Shaping a minibinder against EspC

The target is the excreted virulence factor EspC (type VII ESX diderm) from Micromonosporaceae, or possibly one domain of it. Its site runs along helices, where exposed nonpolar side chains lie among charged ones, and takes in a loop residue.

Target sequence: MPGDSSDEVRLIEDALLDEAAKWDRLSKDMAAVQAGLAGLELQTTAFFTNDPMKAQMAMAAYDQVWRLVTTLTGEAAREFNQIGGALRRANDFLQTTDQDSAQDLRGIYGPT

The starting binder has 64 residues and three helices: LARVREMLRRLERIMRRYPPTVDAFPDLKAAMEAAERIFKEAKRESRRSVRLLRRAAGRAGGDD

Co-folded model of the target and the binder:
Amino acid sequence: MPGDSSDEVRLIEDALLDEAAKWDRLSKDMAAVQAGLAGLELQTTAFFTNDPMKAQMAMAAYDQVWRLVTTLTGEAAREFNQIGGALRRANDFLQTTDQDSAQDLRGIYGPT
Amino acid sequence: LARVREMLRRLERIMRRYPPTVDAFPDLKAAMEAAERIFKEAKRESRRSVRLLRRAAGRAGGDD
């Protein structure tokens, strides 16, 4: 096998892909939380108390929390997916650098 | 990556702000706790991701 630099680069490439997969899993888990929240929008039956003023305050607070958390979980699922994509692009950069001809590594700059 | 910490802070603020509402609705509470666990894991993972990206940048070339 070639020297230590080849093994080190491969370890970094593998780690980038493993990390990207973890972010994909986190994104999927957050999307599942958001999907569960969609079913909770109809949980108004929990407001059945004998105090209508208390029920109105509870409904307003519930709706506000539900909306904030539903929005936040959707944004997070998207952000986690984008982080995974960035890690995969970093892996592609390392693989492309290894696959480039030695001409780019000799200090001769070829555009593209 | 900084957005993950911001999102976690927003969730923690909601949980602190509305504890009577959260306690009254166990399904909503469970969803918020699940989101909190996922955000905490994401925060740890973001530290690993930053270190890994720095190592990758160092191998590809130096930064100035």

All structures and binding outcomes here are computed predictions, not laboratory measurements. Each round mutates the binder and compares it with the baseline, the best design so far.

Round 1 makes F25H/D27E. The binder's loop residue F25 lies against the target's F47 and Y62, and D27 against its L40. Predicted binding is essentially unchanged, so the baseline stays. Both replacements keep those contacts, probably because histidine still offers a flat ring and glutamate only lengthens the acid.

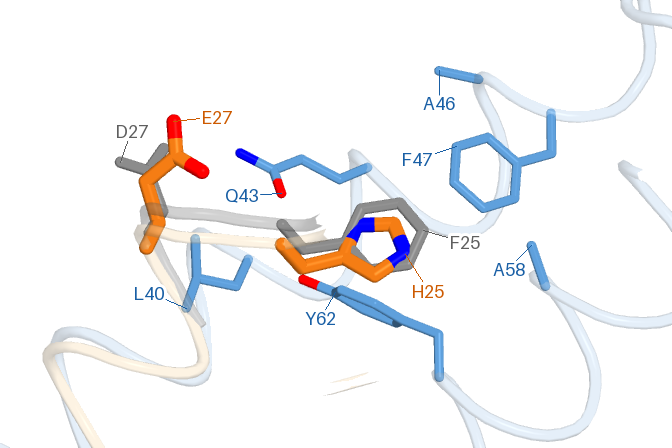
F25H/D27E near the target's L40, F47 and Y62, with old side chains gray, new ones orange and target residues blue. The close-ups each come from a single predicted structure, whose polar contacts are dashed; the discussion ignores those that don't recur across predictions.

Round 2 tries I38Y/F39L in the binder's third helix. I38 touches the target's L26, D29 and M30, while F39 reaches its M30, L72, A76 and F80. The prediction again comes out level, and neither mutation is kept. Y38 adds the target's V33, while the smaller L39 gives up L72 and A76, so the effects may offset each other.

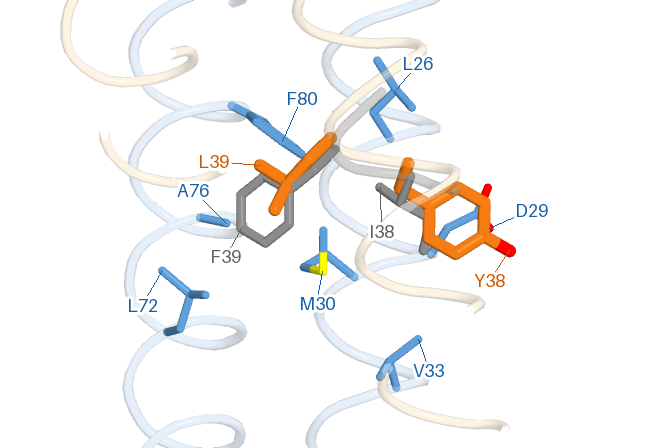
I38Y/F39L among the target's L26, M30, V33, L72 and F80.

Round 3 combines R3K/Y18F/T21V/M32L. On the target, R3 forms a salt bridge with E79, Y18 hydrogen-bonds to Q64, T21 touches A61 and Y62, and M32 meets V65 and V69. The result is a predicted gain, and all four enter the baseline. The salt bridge and hydrogen bond disappear, and L32 keeps only V69, but V21 adds V65 and the binder's E41 pairs with the target's R25. Shedding hydroxyls at 18 and 21 may suit this largely nonpolar patch, though no mutation can be credited alone.

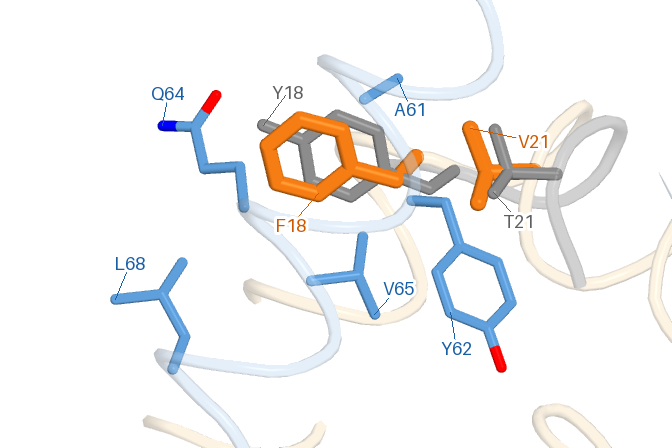
Y18F/T21V beside the target's A61, Y62, Q64 and V65.

In round 4 the mutations are A35M/L52I/A56W. The binder's L52 rests on the target's A15 and E19; A35 only grazes M30, V33 and T73, as A56 does I12, L16 and L94. A predicted loss follows, and the set is dropped. M35 now reaches the target's V69 and L72, and W56 its A90, F93 and L94, but the binder's S49 loses its backbone hydrogen bond to the target's E19. The added bulk may keep the helix from settling.

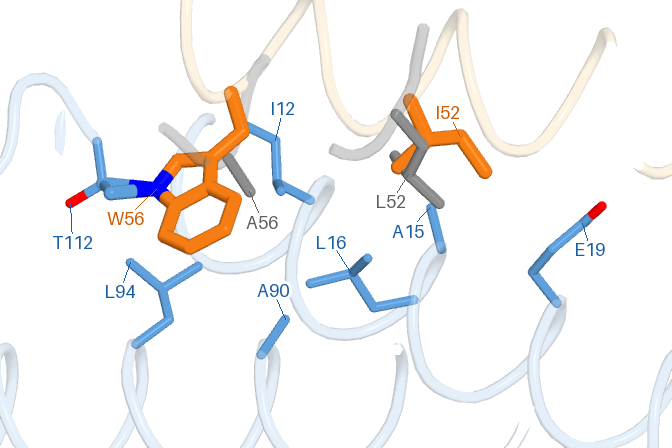
L52I/A56W with the target's A15, L16, E19, A90 and L94.

Round 5 brings D27N/A34D/F39L/A42Y. D27 touches the target's L40, A34 skims its V33, F39 spans the patch from M30 to F80, and A42 sits against its W23 and F80. The predicted loss is large, and the baseline stands. L39 retains only M30, while Y42 finds no new partners and the binder's V4 comes off W23. Since F39L was tolerated in round 2, crowding by the tyrosine is a plausible cause.

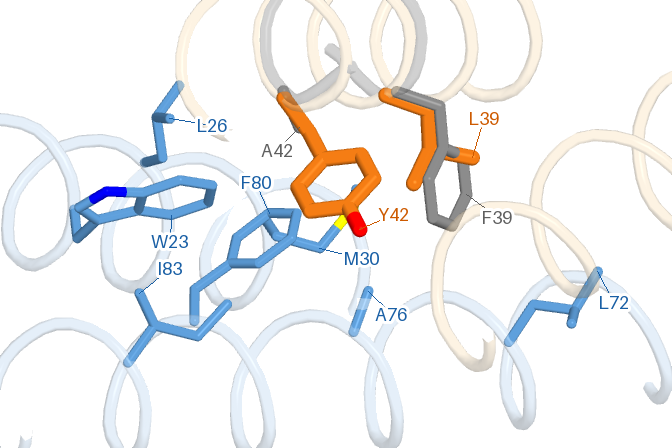
F39L/A42Y near the target's W23, M30, L72 and F80.

Round 6 tests V21A/E41L/A42I. On the target, V21 covers A61, Y62 and V65, E41 pairs with R25, and A42 meets W23 and F80. This too is rejected with a large predicted loss. A21 hardly reaches the target, L41 cannot form the salt bridge, and the binder's V4 and S46 both leave the target's W23. A larger residue at 42 may again be pushing its neighbours away.

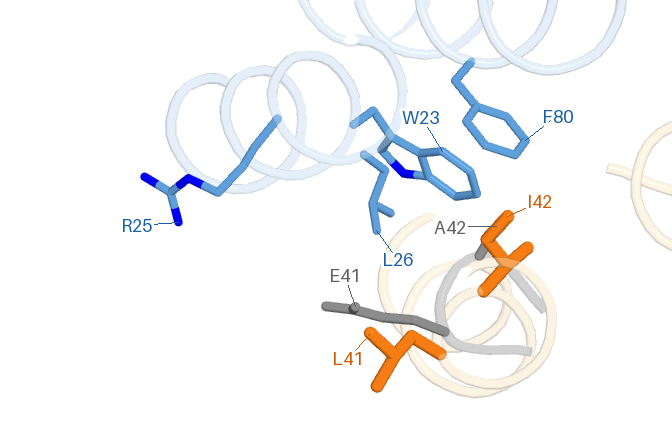
E41L/A42I beside the target's W23, R25, L26 and F80.

Round 7 introduces I14L/F25N/R59E. The binder's I14 contacts the target's L68 and V69, F25 its F47 and Y62, and R59 its I12. The combination gives a predicted loss and is set aside. L14 adds V65, but N25 loses F47. E59 adds V9 while approaching the like-charged E8, which now forms a salt bridge with the binder's R55. Losing the ring at 25 could matter, but the contacts do not single out a cause.

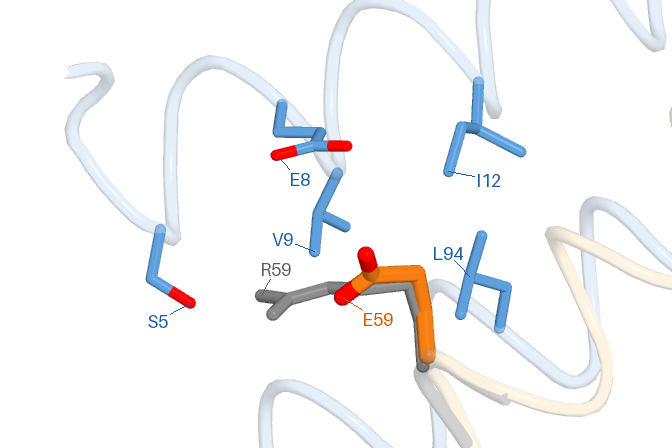
R59E near the target's E8, V9 and I12.

Round 8 makes A42V/L52F/R59Y, where A42 faces the target's W23 and F80, L52 its A15 and E19, and R59 its I12. The baseline survives another predicted loss. V42 adds L26 and Y59 hydrogen-bonds to E8, yet the binder's V4 leaves W23 and its S49 loses the backbone bond to E19. Both disruptions have accompanied every enlargement of A42, suggesting that even valine is too big.

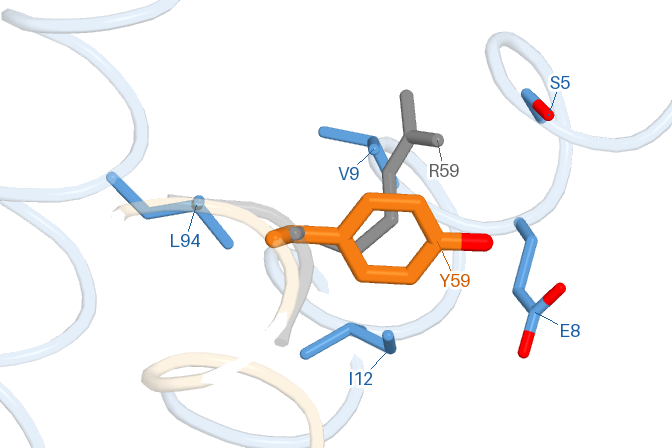
R59Y with the target's E8, V9 and I12.

Round 9 pairs A2S/F25H. A2 has no lasting contact with the target, and F25 leans on the target's F47 and Y62. Here there is a predicted gain, and both mutations are carried forward. S2 still has no steady partner, and H25 holds only Y62 in this model, so the contacts do not explain the improvement.

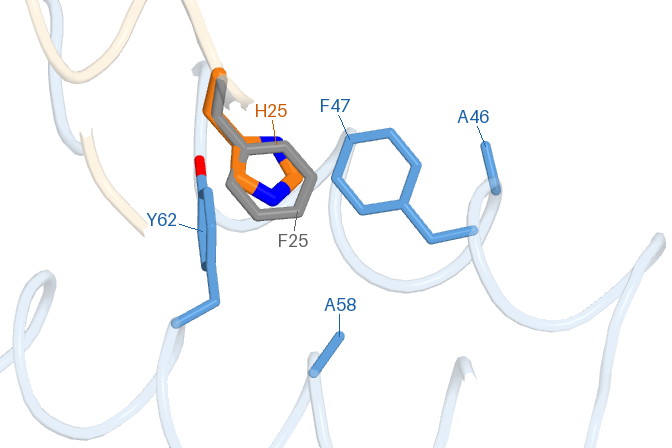
F25H beside the target's F47 and Y62.

Round 10 applies L32P/A60S. The binder's L32 touches the target's V69, and A60 its F93. The pair is discarded after a predicted loss. S60 keeps F93, but P32 scarcely reaches V69, and the binder's I14 loses that partner too. Proline lacks the backbone NH that a helix needs for hydrogen bonding, so local distortion is a likely contributor.

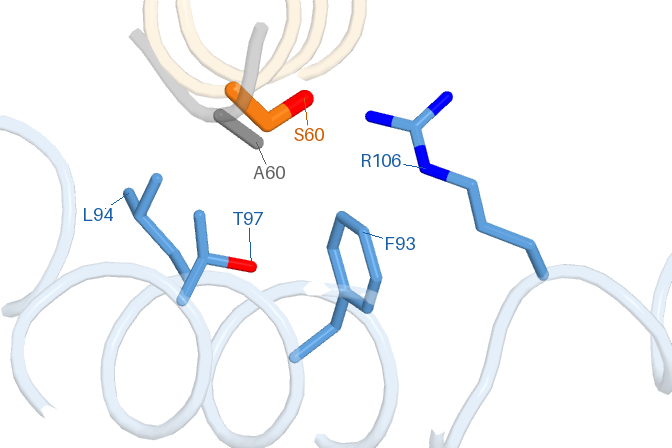
A60S near the target's F93 and L94.

Round 11 tries F39R/R59A. F39 lies among the target's M30, L72, A76 and F80, and R59 along its V9 and I12. The outcome is a predicted loss, leaving the baseline in place. R39 makes no stable contact and A59 only brushes the surface. Arginine's charge probably suits the oily patch poorly, while alanine looks too short to cover V9 and I12.

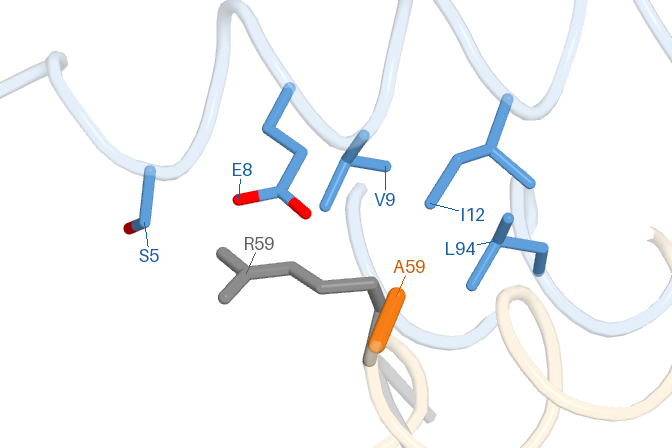
R59A facing the target's V9, I12 and L94.

Round 12 combines L1M/D27E/R59E. On the target, L1 touches I83, D27 touches L40, and R59 touches V9 and I12. A large predicted gain makes this the new baseline. All keep their partners, and the binder's R55 forms a salt bridge with the target's E8, although E59 sits near that same acid. The bridge also appeared with R59E in round 7, a predicted loss, so it is not a sufficient explanation. The accompanying mutations evidently matter.

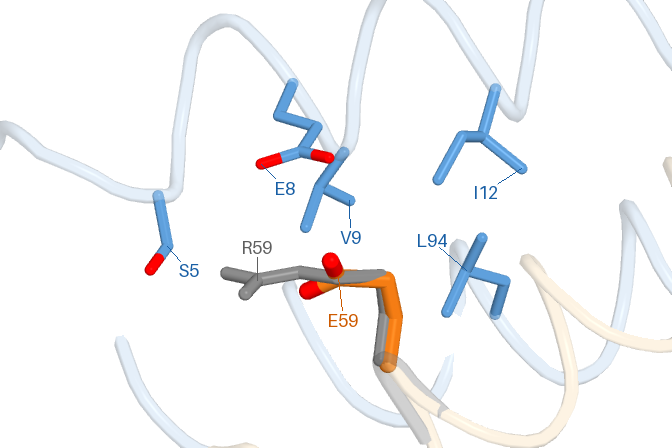
R59E alongside the target's E8, V9 and I12.

Round 13 makes A31R/R55L/E59M. The binder's A31 contacts the target's L37, R55 pairs with its E8 and touches its I12, and E59 lies on V9 and I12 close to E8. The prediction barely moves, and the baseline is retained. R31 adds the target's G36 and M59 reaches its L94. The salt bridge goes, but so does the repulsion between acids, which may balance out.

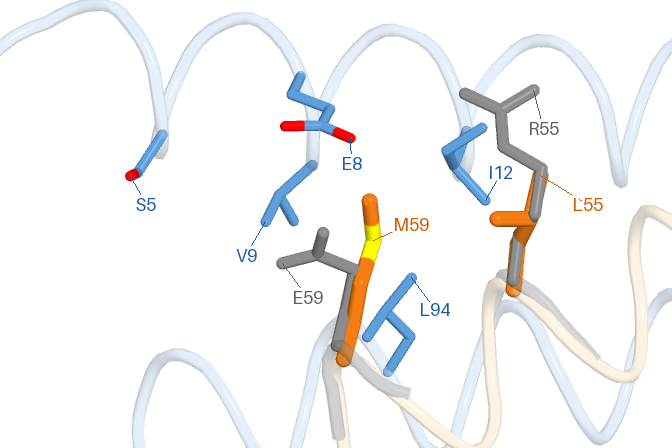
R55L/E59M near the target's E8, V9, I12 and L94.

Round 14 tests R17Y/F39A/R48N/A60I. R17 grazes the target's Q64, F39 covers the patch around its M30 and F80, R48 is near the like-charged K22, and A60 touches its F93. These yield a predicted loss and are not kept. Y17 has no steady partner, N48 hydrogen-bonds to the target's E19, and I60 adds its L94. A39, however, almost withdraws from the surface, and the vacated space probably outweighs those additions.

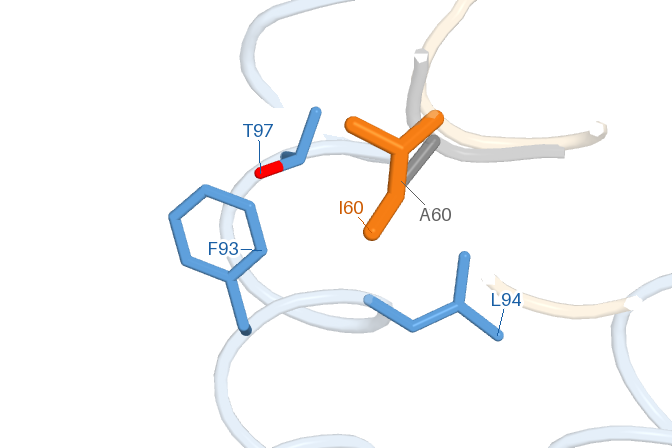
A60I beside the target's F93 and L94.

Round 15 brings M1R/L28A/L32Q/L52S. On the target, M1 meets I83, L28 meets Y62 and V65, L32 meets V69, and L52 spans I12, A15, L16 and E19. The set is abandoned with a large predicted loss. Q32 keeps V69, but R1 disengages, A28 and S52 make only glancing contact, and the binder shifts position. Replacing nonpolar anchors all along the interface likely leaves too little to hold it in place.

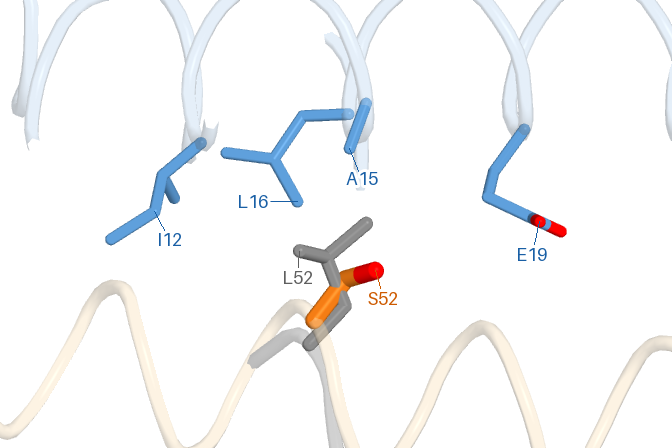
L52S facing the target's I12, A15, L16 and E19.

In round 16 the mutations are H25V/S49K/E59I. H25 touches the target's F47 and Y62 in the current model, S49 hydrogen-bonds to its E19 and W23, and E59 lies on its V9 and I12. Predicted binding holds steady, so nothing is adopted. K49 loses the hydrogen bonds, V25 adds the target's Q43, and I59 keeps its packing without a charge near E8. The serine's bonds seem dispensable, or else are compensated.

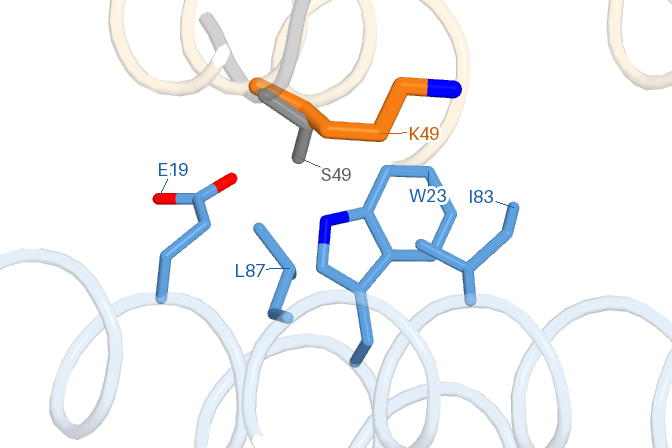
S49K among the target's E19, W23 and L87.

Round 17 applies M1L/V21T/A60D. The binder's M1 touches the target's I83, V21 its A61 and Y62, and A60 its F93. The baseline remains after a large predicted loss. L1 and T21, both starting residues, keep their partners, but D60 loses F93 and the neighbouring E59 leaves the target's V9 and I12. An acid facing an aromatic ring may lift this end of the helix, though the reversions could also contribute.

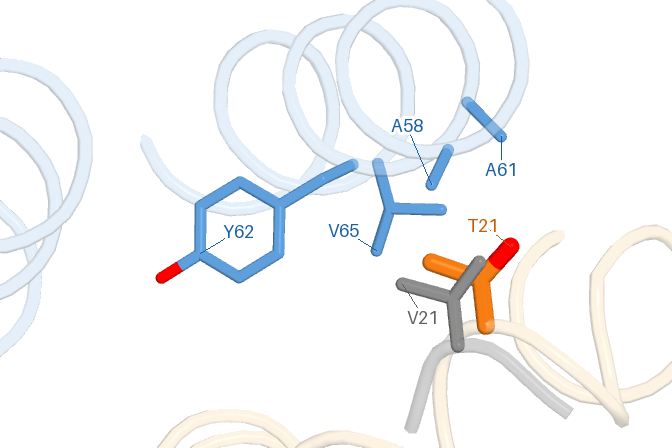
V21T beside the target's A61, Y62 and V65.

The best design is the round 12 baseline, a large predicted gain over the start, with a confidently modelled interface. It carries L1M/A2S/R3K/Y18F/T21V/F25H/D27E/M32L/R59E.

Final sequence: MSKVREMLRRLERIMRRFPPVVDAHPELKAALEAAERIFKEAKRESRRSVRLLRRAAGEAGGDD

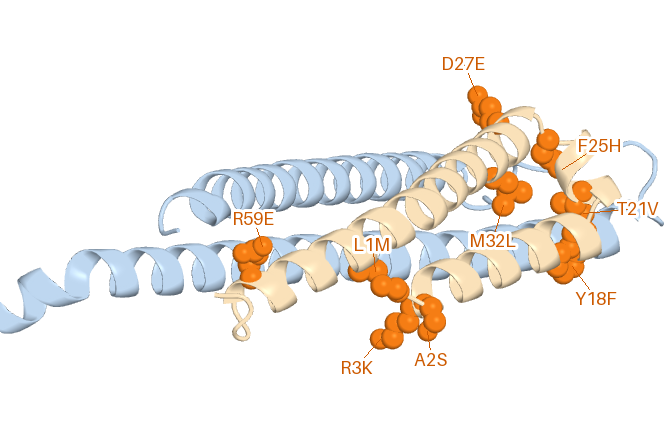
The final complex, with the target pale blue, the binder pale orange and side chains that differ from the start as orange spheres.

The predictions favor a long nonpolar binding face, although mutations always came in groups and individual preferences are inferred. On the binder, that means F39 against the target's M30, L72, A76 and F80, and F18, V21, L28 and L32 along the stretch from its A61 to V69. It also means L52 near the target's A15 and L16, and alanine at 42 and 60, against its W23 and F93 respectively. The binder's V4, M7 and L11 add nonpolar packing but were never varied.

There is more freedom at binder position 25, where histidine and valine both appear acceptable, and at 59, where glutamate, methionine or isoleucine can cover the target's V9 and I12. Individual salt bridges and hydrogen bonds often look negotiable. The predictions argue against enlarging A42, putting proline at 32, placing charge at 39 or 60, and trimming the nonpolar anchors to alanine or serine.